Q: The target is Csm2, a protein of bacterial type III-A CRISPR systems, and the binder is a 72-residue minibinder.

Target: MDIQNQMGNIGSEVGRAIIAKREGNEERFEGALRRALDLFSATTEVLIEQKSPRAREVLRAKDQFLRLFFDGKFESDADNIDRYFYQFALAARSKK

Starting binder: MTVEEVKEVLKEFAKEFLEKHGLSPRDFKKSKELVTKYALENFKGLPYHALIKDFIEIVLMDLIEEEEAAEQ

In silico complex, binder last:
């Protein structure tokens, strides 16, 4: 399993959730949220099996992602979280 | 109840559950499955009930880090 592709897929769903929240589109928000959370879970399990220190980084990102929508952090943190995942998408493209 | 308060409640539950059942948070997939199952039953009225699985993952990582620190 290519971890950088998984991180890019997480970032896509995180970005979609943020956009849908800004638009007030509850159906798209709920869909992107569930898909992102499931991708976080799958990626985390792989990283833990590999004993990768990145597992904690991904779970911290998951925690911050959840806090955006349920702990009043959306206005302050959404762009920072989106930027964090953009770095993985950029790295994946540079390997081509 | 805040997200932080919910996470602390679930962390205490997970820690006690794992100790009583001889499970390690390092056996992440199994521990996540079992702790989540019992947390869903034990905390039926908890805010964010639909997110218990996801909070348990975060809590288990915190417990792994506590074990690593204690080994030093």
């Amino acid at each position: 399993m290519d971890i950088q592709n998984q991180m890019g897929n997480i970032g896509s769903e995180v970005g979609r959730a943020i956009i849908a929240k800004r638009e007030g589109n509850e159906e798209r928000f709920e869909g992107a949220l569930r898909r992102a959370l499931d991708l976080f879970s799958a990626t985390t399990e792989v990283l833990i099996e590999q004993k990768s220190p990145r597992a904690r980084e991904v779970l911290r990102a998951k925690d911050q992602f959840l806090r955006l929508f349920f702990d009043g952090k959306f206005e302050s943190d959404a762009d920072n979280i989106d930027r964090y995942f953009y770095q993985f998408a950029l790295a994946a493209r540079s390997k081509k | 109840m805040t997200v932080e308060e919910v996470k602390e409640v679930l962390k205490e539950f997970a820690k006690e559950f794992l100790e009583k059942h001889g499970l390690s948070p390092r056996d992440f997939k199994k521990s996540k499955e079992l702790v989540t199952k019992y947390a869903l039953e034990n905390f039926k009225g908890l805010p964010y009930h639909a997110l218990i699985k996801d909070f348990i993952e975060i809590v288990l990582m915190d417990l792994i880090e506590e074990e690593e620190a204690a080994e030093q």

Where does the binder sit?

A: On a mostly helical site, where the target's nonpolar L37, I48, L59, L66 and F70 lie among charged residues such as E45, R56, K62, D63 and R67. Every structure and outcome here is inferred from computation, not measured.

Q: The first step mutates the binder from E to Y at position 4 and I to K at position 58. What's the effect on binding?

A: Neutral, as predicted. In helix 1, Y4 gives up a salt bridge to target R67, and in helix 3, K58 loses the packing against target D63. Binder V3, Y48 and F55 also shed contacts, so the contacts don't explain the tie. The parent sequence, meaning the best design so far, stays unchanged.

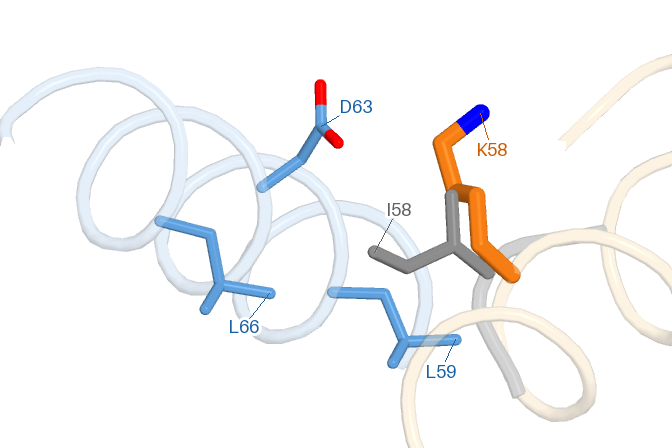
I to K at position 58, with the old side chain gray, the new one orange, and target L59, D63 and L66 blue. The close-ups each come from a single predicted structure, whose polar contacts are dashed; only those that persist from model to model count as bonds in the text.

Q: Does L to F at position 51, with E to R at position 57, improve binding?

A: No, predicted binding is far worse. In the parent's helix 3, L51 rests against target L66 and F70, while E57 bonds to target S41 and K62. The variant cannot be placed reliably on the target, and neither mutation can be blamed alone.

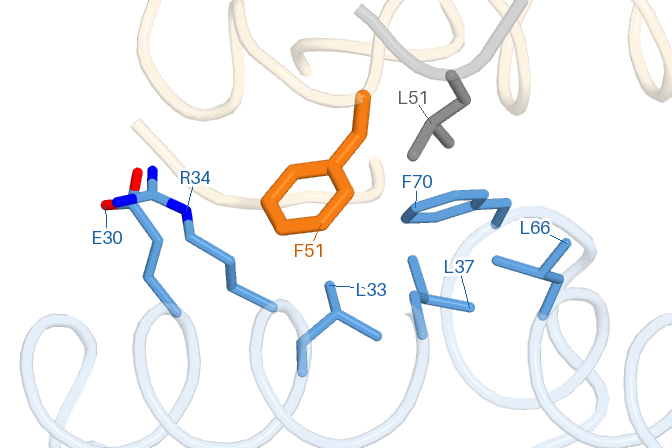
L to F at position 51, with target L37, L66 and F70.

Q: Would D to N at position 54 hurt how the binder sticks?

A: No, no real effect is expected. This helix 3 residue still lies against target L37 and K62, though binder L51 loses target L66. A hydrogen bond to K62 replaces the salt bridge and may be an adequate substitute.

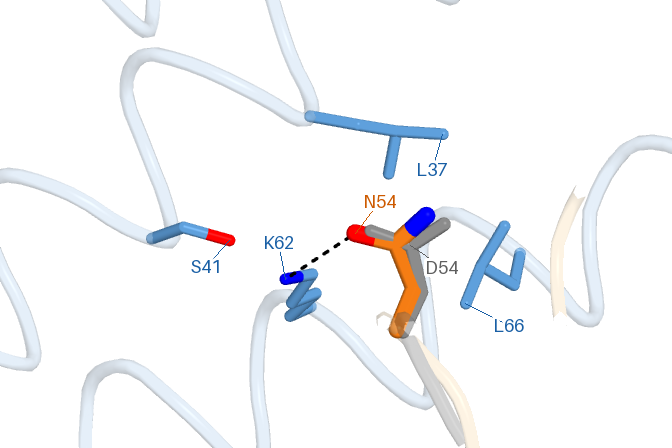
D to N at position 54, with target L37 and K62.

Q: Should the variant with F to W at position 28 bind worse than the parent sequence?

A: No, it is predicted to bind better, and becomes the parent. In helix 2, W28 still meets target T44 and I48, now reaches L59, and hydrogen-bonds to E45. The larger ring and its NH donor plausibly suit this partly polar patch. Binder K29 also gains a salt bridge to target E49.

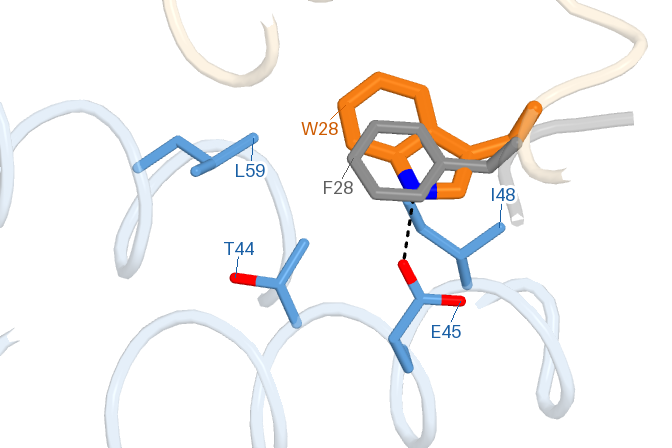
F to W at position 28, with target T44, E45, I48 and L59.

Q: What's the effect of D to E at position 62?

A: Neutral, by prediction. Binder D62, in helix 3, has no lasting target contact. The longer glutamate only brings its negative charge near target D63, apparently at little cost.

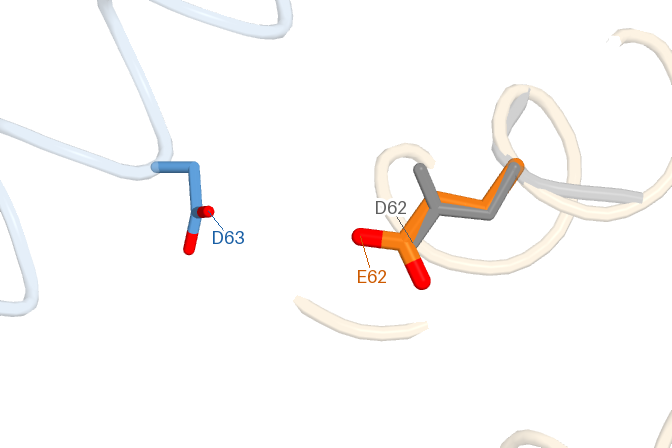
D to E at position 62, with target D63.

Q: Does F to K at position 55, plus E to W at position 68, strengthen binding?

A: No, modelled binding is worse. Both sit in helix 3. K55 trades packing on target L66 for a salt bridge to D63, but approaches the positive R67. Position 68, previously free, now leans on target K51. Binder K7 loses its own bridge to D63, perhaps through competition, and V3 and W28 lose hydrogen bonds. This step cannot separate the two mutations.

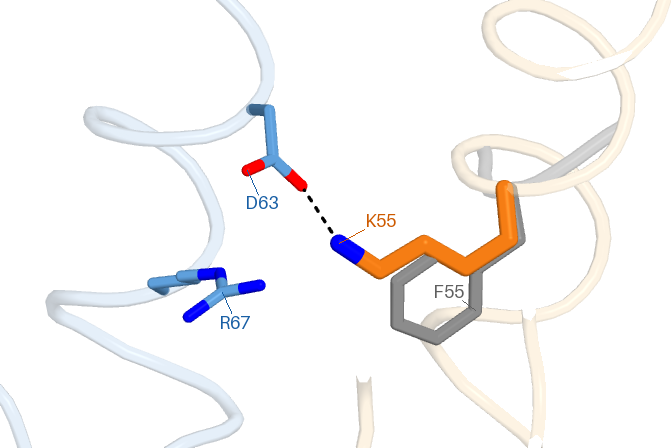
F to K at position 55, with the old binder overlaid on the new pose beside target D63 and R67.

Q: Would E to R at position 4 hurt?

A: No, the prediction hardly moves. The salt bridge to target R67 goes, and R4 only grazes target D71. As in the first step, that bridge looks dispensable.

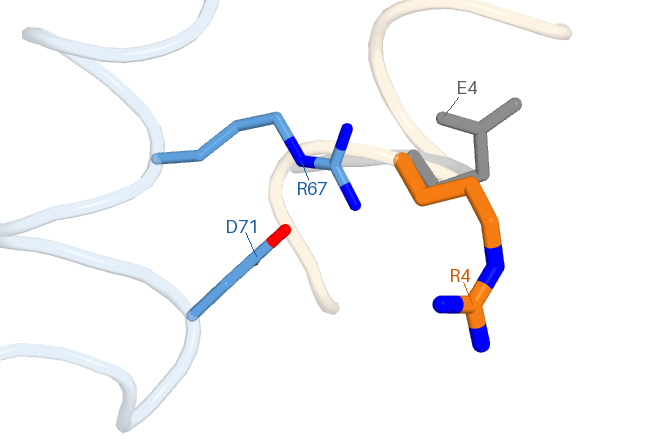
E to R at position 4, with target R67 and D71.

Q: Should E to R at position 57, on its own, bind worse than the parent sequence?

A: Yes, it is expected to. E57 hydrogen-bonds to target S41 and pairs with K62, whereas R57 merely brushes these, E45 and L59. Binder W28 also loses target L59. A positive side chain probably fits poorly beside K62.

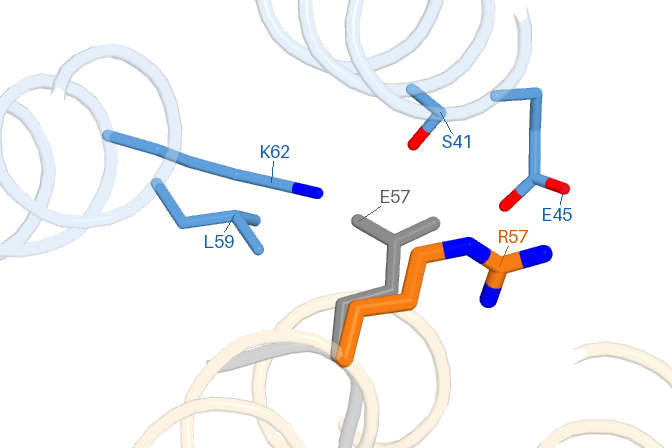
E to R at position 57, with target S41, E45, L59 and K62.

Q: What's the effect of D to W at position 54 with E to W at position 65?

A: Strongly negative, in the prediction. W54 keeps the packing on target L37 and K62 and adds backbone hydrogen bonds, but loses the salt bridge. Further along helix 3, W65 lies against target R56, as E65 did. Binder V3 and W28 lose hydrogen bonds, and K29 switches from target E49 to E45. The added bulk may unsettle the wider interface.

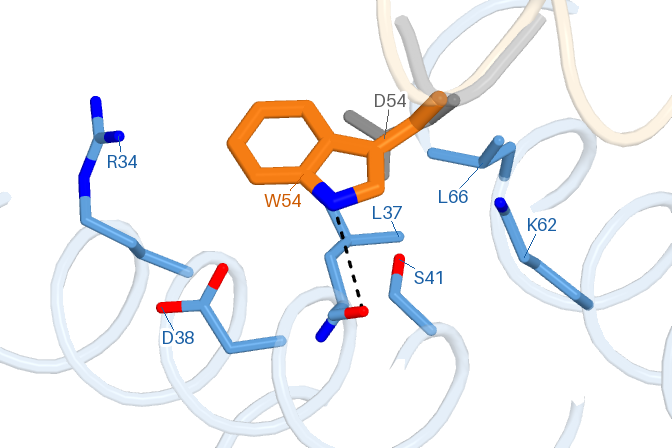
D to W at position 54, with target R34, L37 and K62.

Q: Does Y to L at position 48, with E to Q at position 68, make it bind better?

A: Yes, predicted binding goes up, and both join W28 in the parent sequence. L48, in a loop, covers target F70 as the tyrosine did, and Q68 makes faint contact with target R56 where E68 had no steady partner. These small shifts don't clearly explain the gain, and either mutation could be responsible.

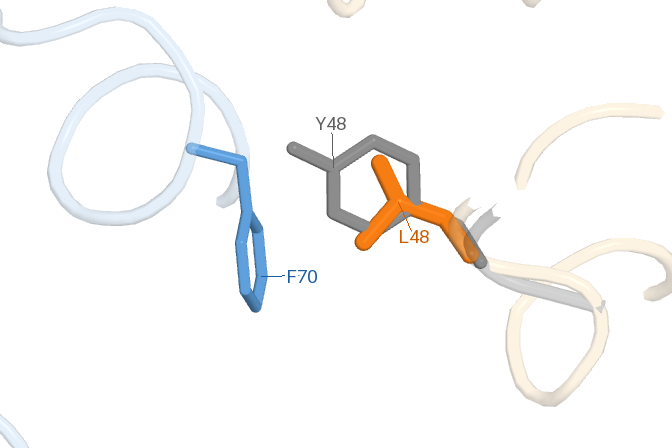
Y to L at position 48, with target F70.

Q: Would D to E at position 62 hurt this new parent?

A: No, again no real effect is predicted. A side chain with no steady partner moves near the like-charged target D63, and the binder keeps D62.

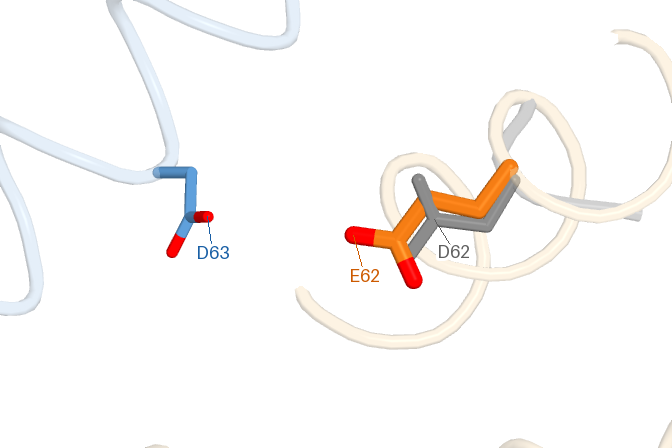
D to E at position 62, with target D63.

Q: Should E to K at position 65 bind worse than the parent sequence?

A: No, it is computed to bind about the same. E65 forms salt bridges with target R56 and R60, while K65 only skims R56. Those bridges may add little, as is common when water competes for the charges.

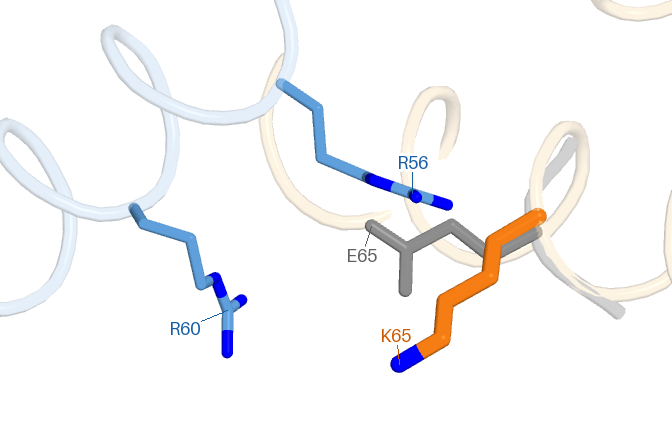
E to K at position 65, with target R56 and R60.

Q: What's the effect of E to V at position 57?

A: Negative, by a large predicted margin. V57 touches target L59 but cannot make glutamate's bonds to S41 and K62. Binder W28 also loses target L59, and M61 loses target A55. Since arginine fares poorly too, the missing carboxylate is the likely common cause.

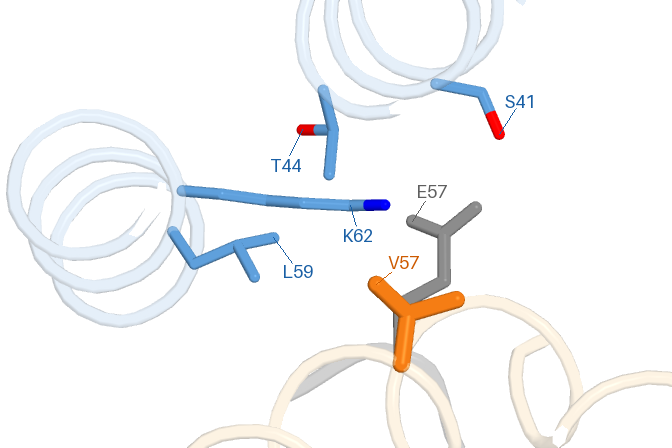
E to V at position 57, with target S41, L59 and K62.

Q: Does E to Y at position 65 improve binding?

A: No, predicted binding stays about the same. Y65 still rests on target R56, without the salt bridges, and binder M61 picks up target I48. This position seems tolerant of quite different side chains.

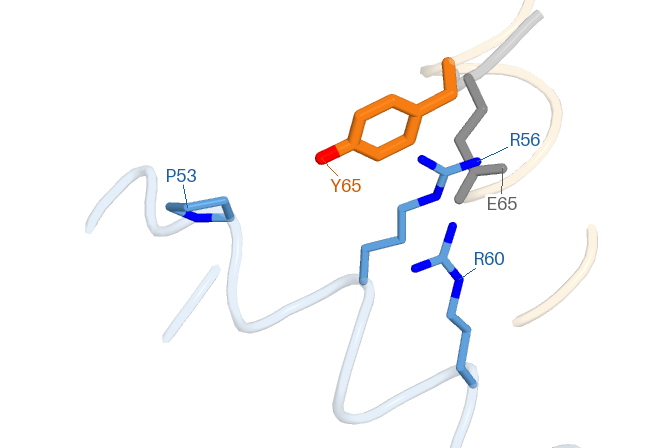
E to Y at position 65, with target P53, R56 and R60.

Q: Would V to K at position 3 hurt?

A: No, little change is expected. In helix 1, K3 keeps valine's contacts with target R67, F70 and D71 and adds a salt bridge to D63. Binder E4 now sits near the like-charged D71, which might offset any benefit. V3 stays.

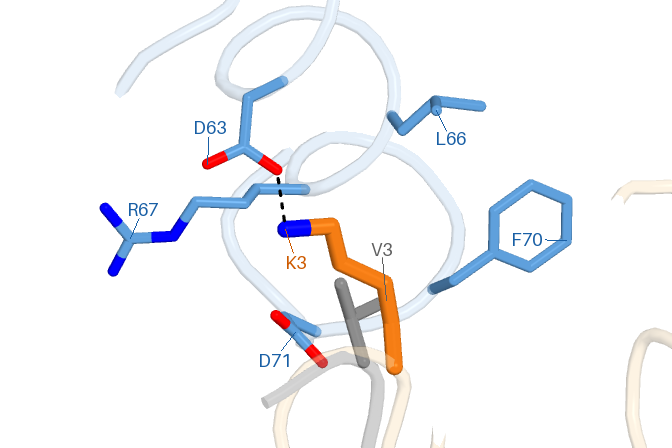
V to K at position 3, with target D63, R67, F70 and D71.

Q: Should F to L at position 55 bind worse than the parent sequence?

A: No, it is predicted to bind better, and is kept. L55 has less contact with target L66 than F55 had, but binder V3 now reaches L66. Binder T2 and the backbone of E4 engage target D71, although V3's packing there and K29's bridge to target E49 are lost. The smaller nonpolar side chain may let helix 1 settle more favorably.

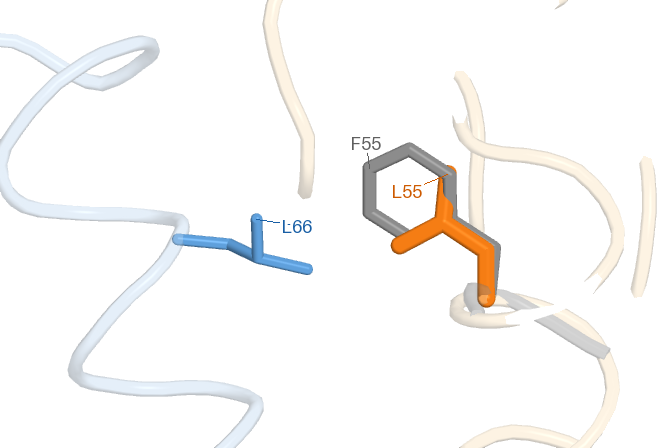
F to L at position 55, with target L66.

Q: Which design comes out best overall?

A: The one carrying W28, L48, L55 and Q68: MTVEEVKEVLKEFAKEFLEKHGLSPRDWKKSKELVTKYALENFKGLPLHALIKDLIEIVLMDLIEEEQAAEQ

It is predicted to bind far better than the start, with a confidently modelled interface.

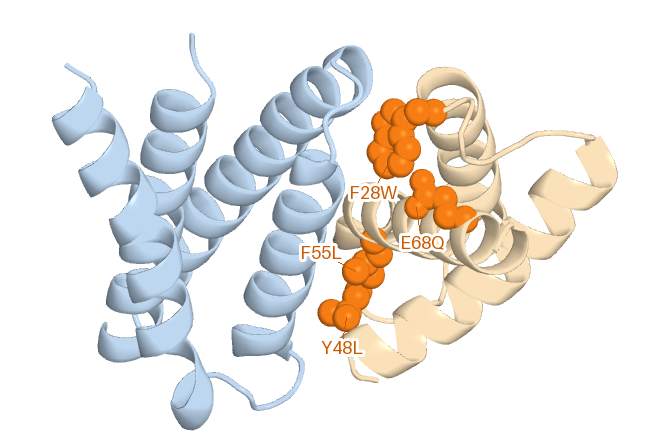
The whole final complex, with the target pale blue, the binder pale orange, and side chains that differ from the start as orange spheres.

Q: What does this target want from a binder?

A: The predictions favor glutamate at binder position 57, facing target S41 and K62, and tryptophan at 28, spanning target E45, I48 and L59. They prefer leucine to phenylalanine at 55, beside target L66, and accept aspartate or asparagine at 54. Binder V3, L48 and L51 cover target F70, though L48 is favored only as a pair with Q68. The salt bridges from binder positions 4 and 65 appear optional, and lengthening the acid at 62 gains nothing.

They argue most clearly against arginine or valine at 57. They also disfavor the binder combinations F51 with R57, K55 with W68, and W54 with W65. In that last pair, the tolerance of position 65 points to bulk at 54 as the likelier problem, without proving it.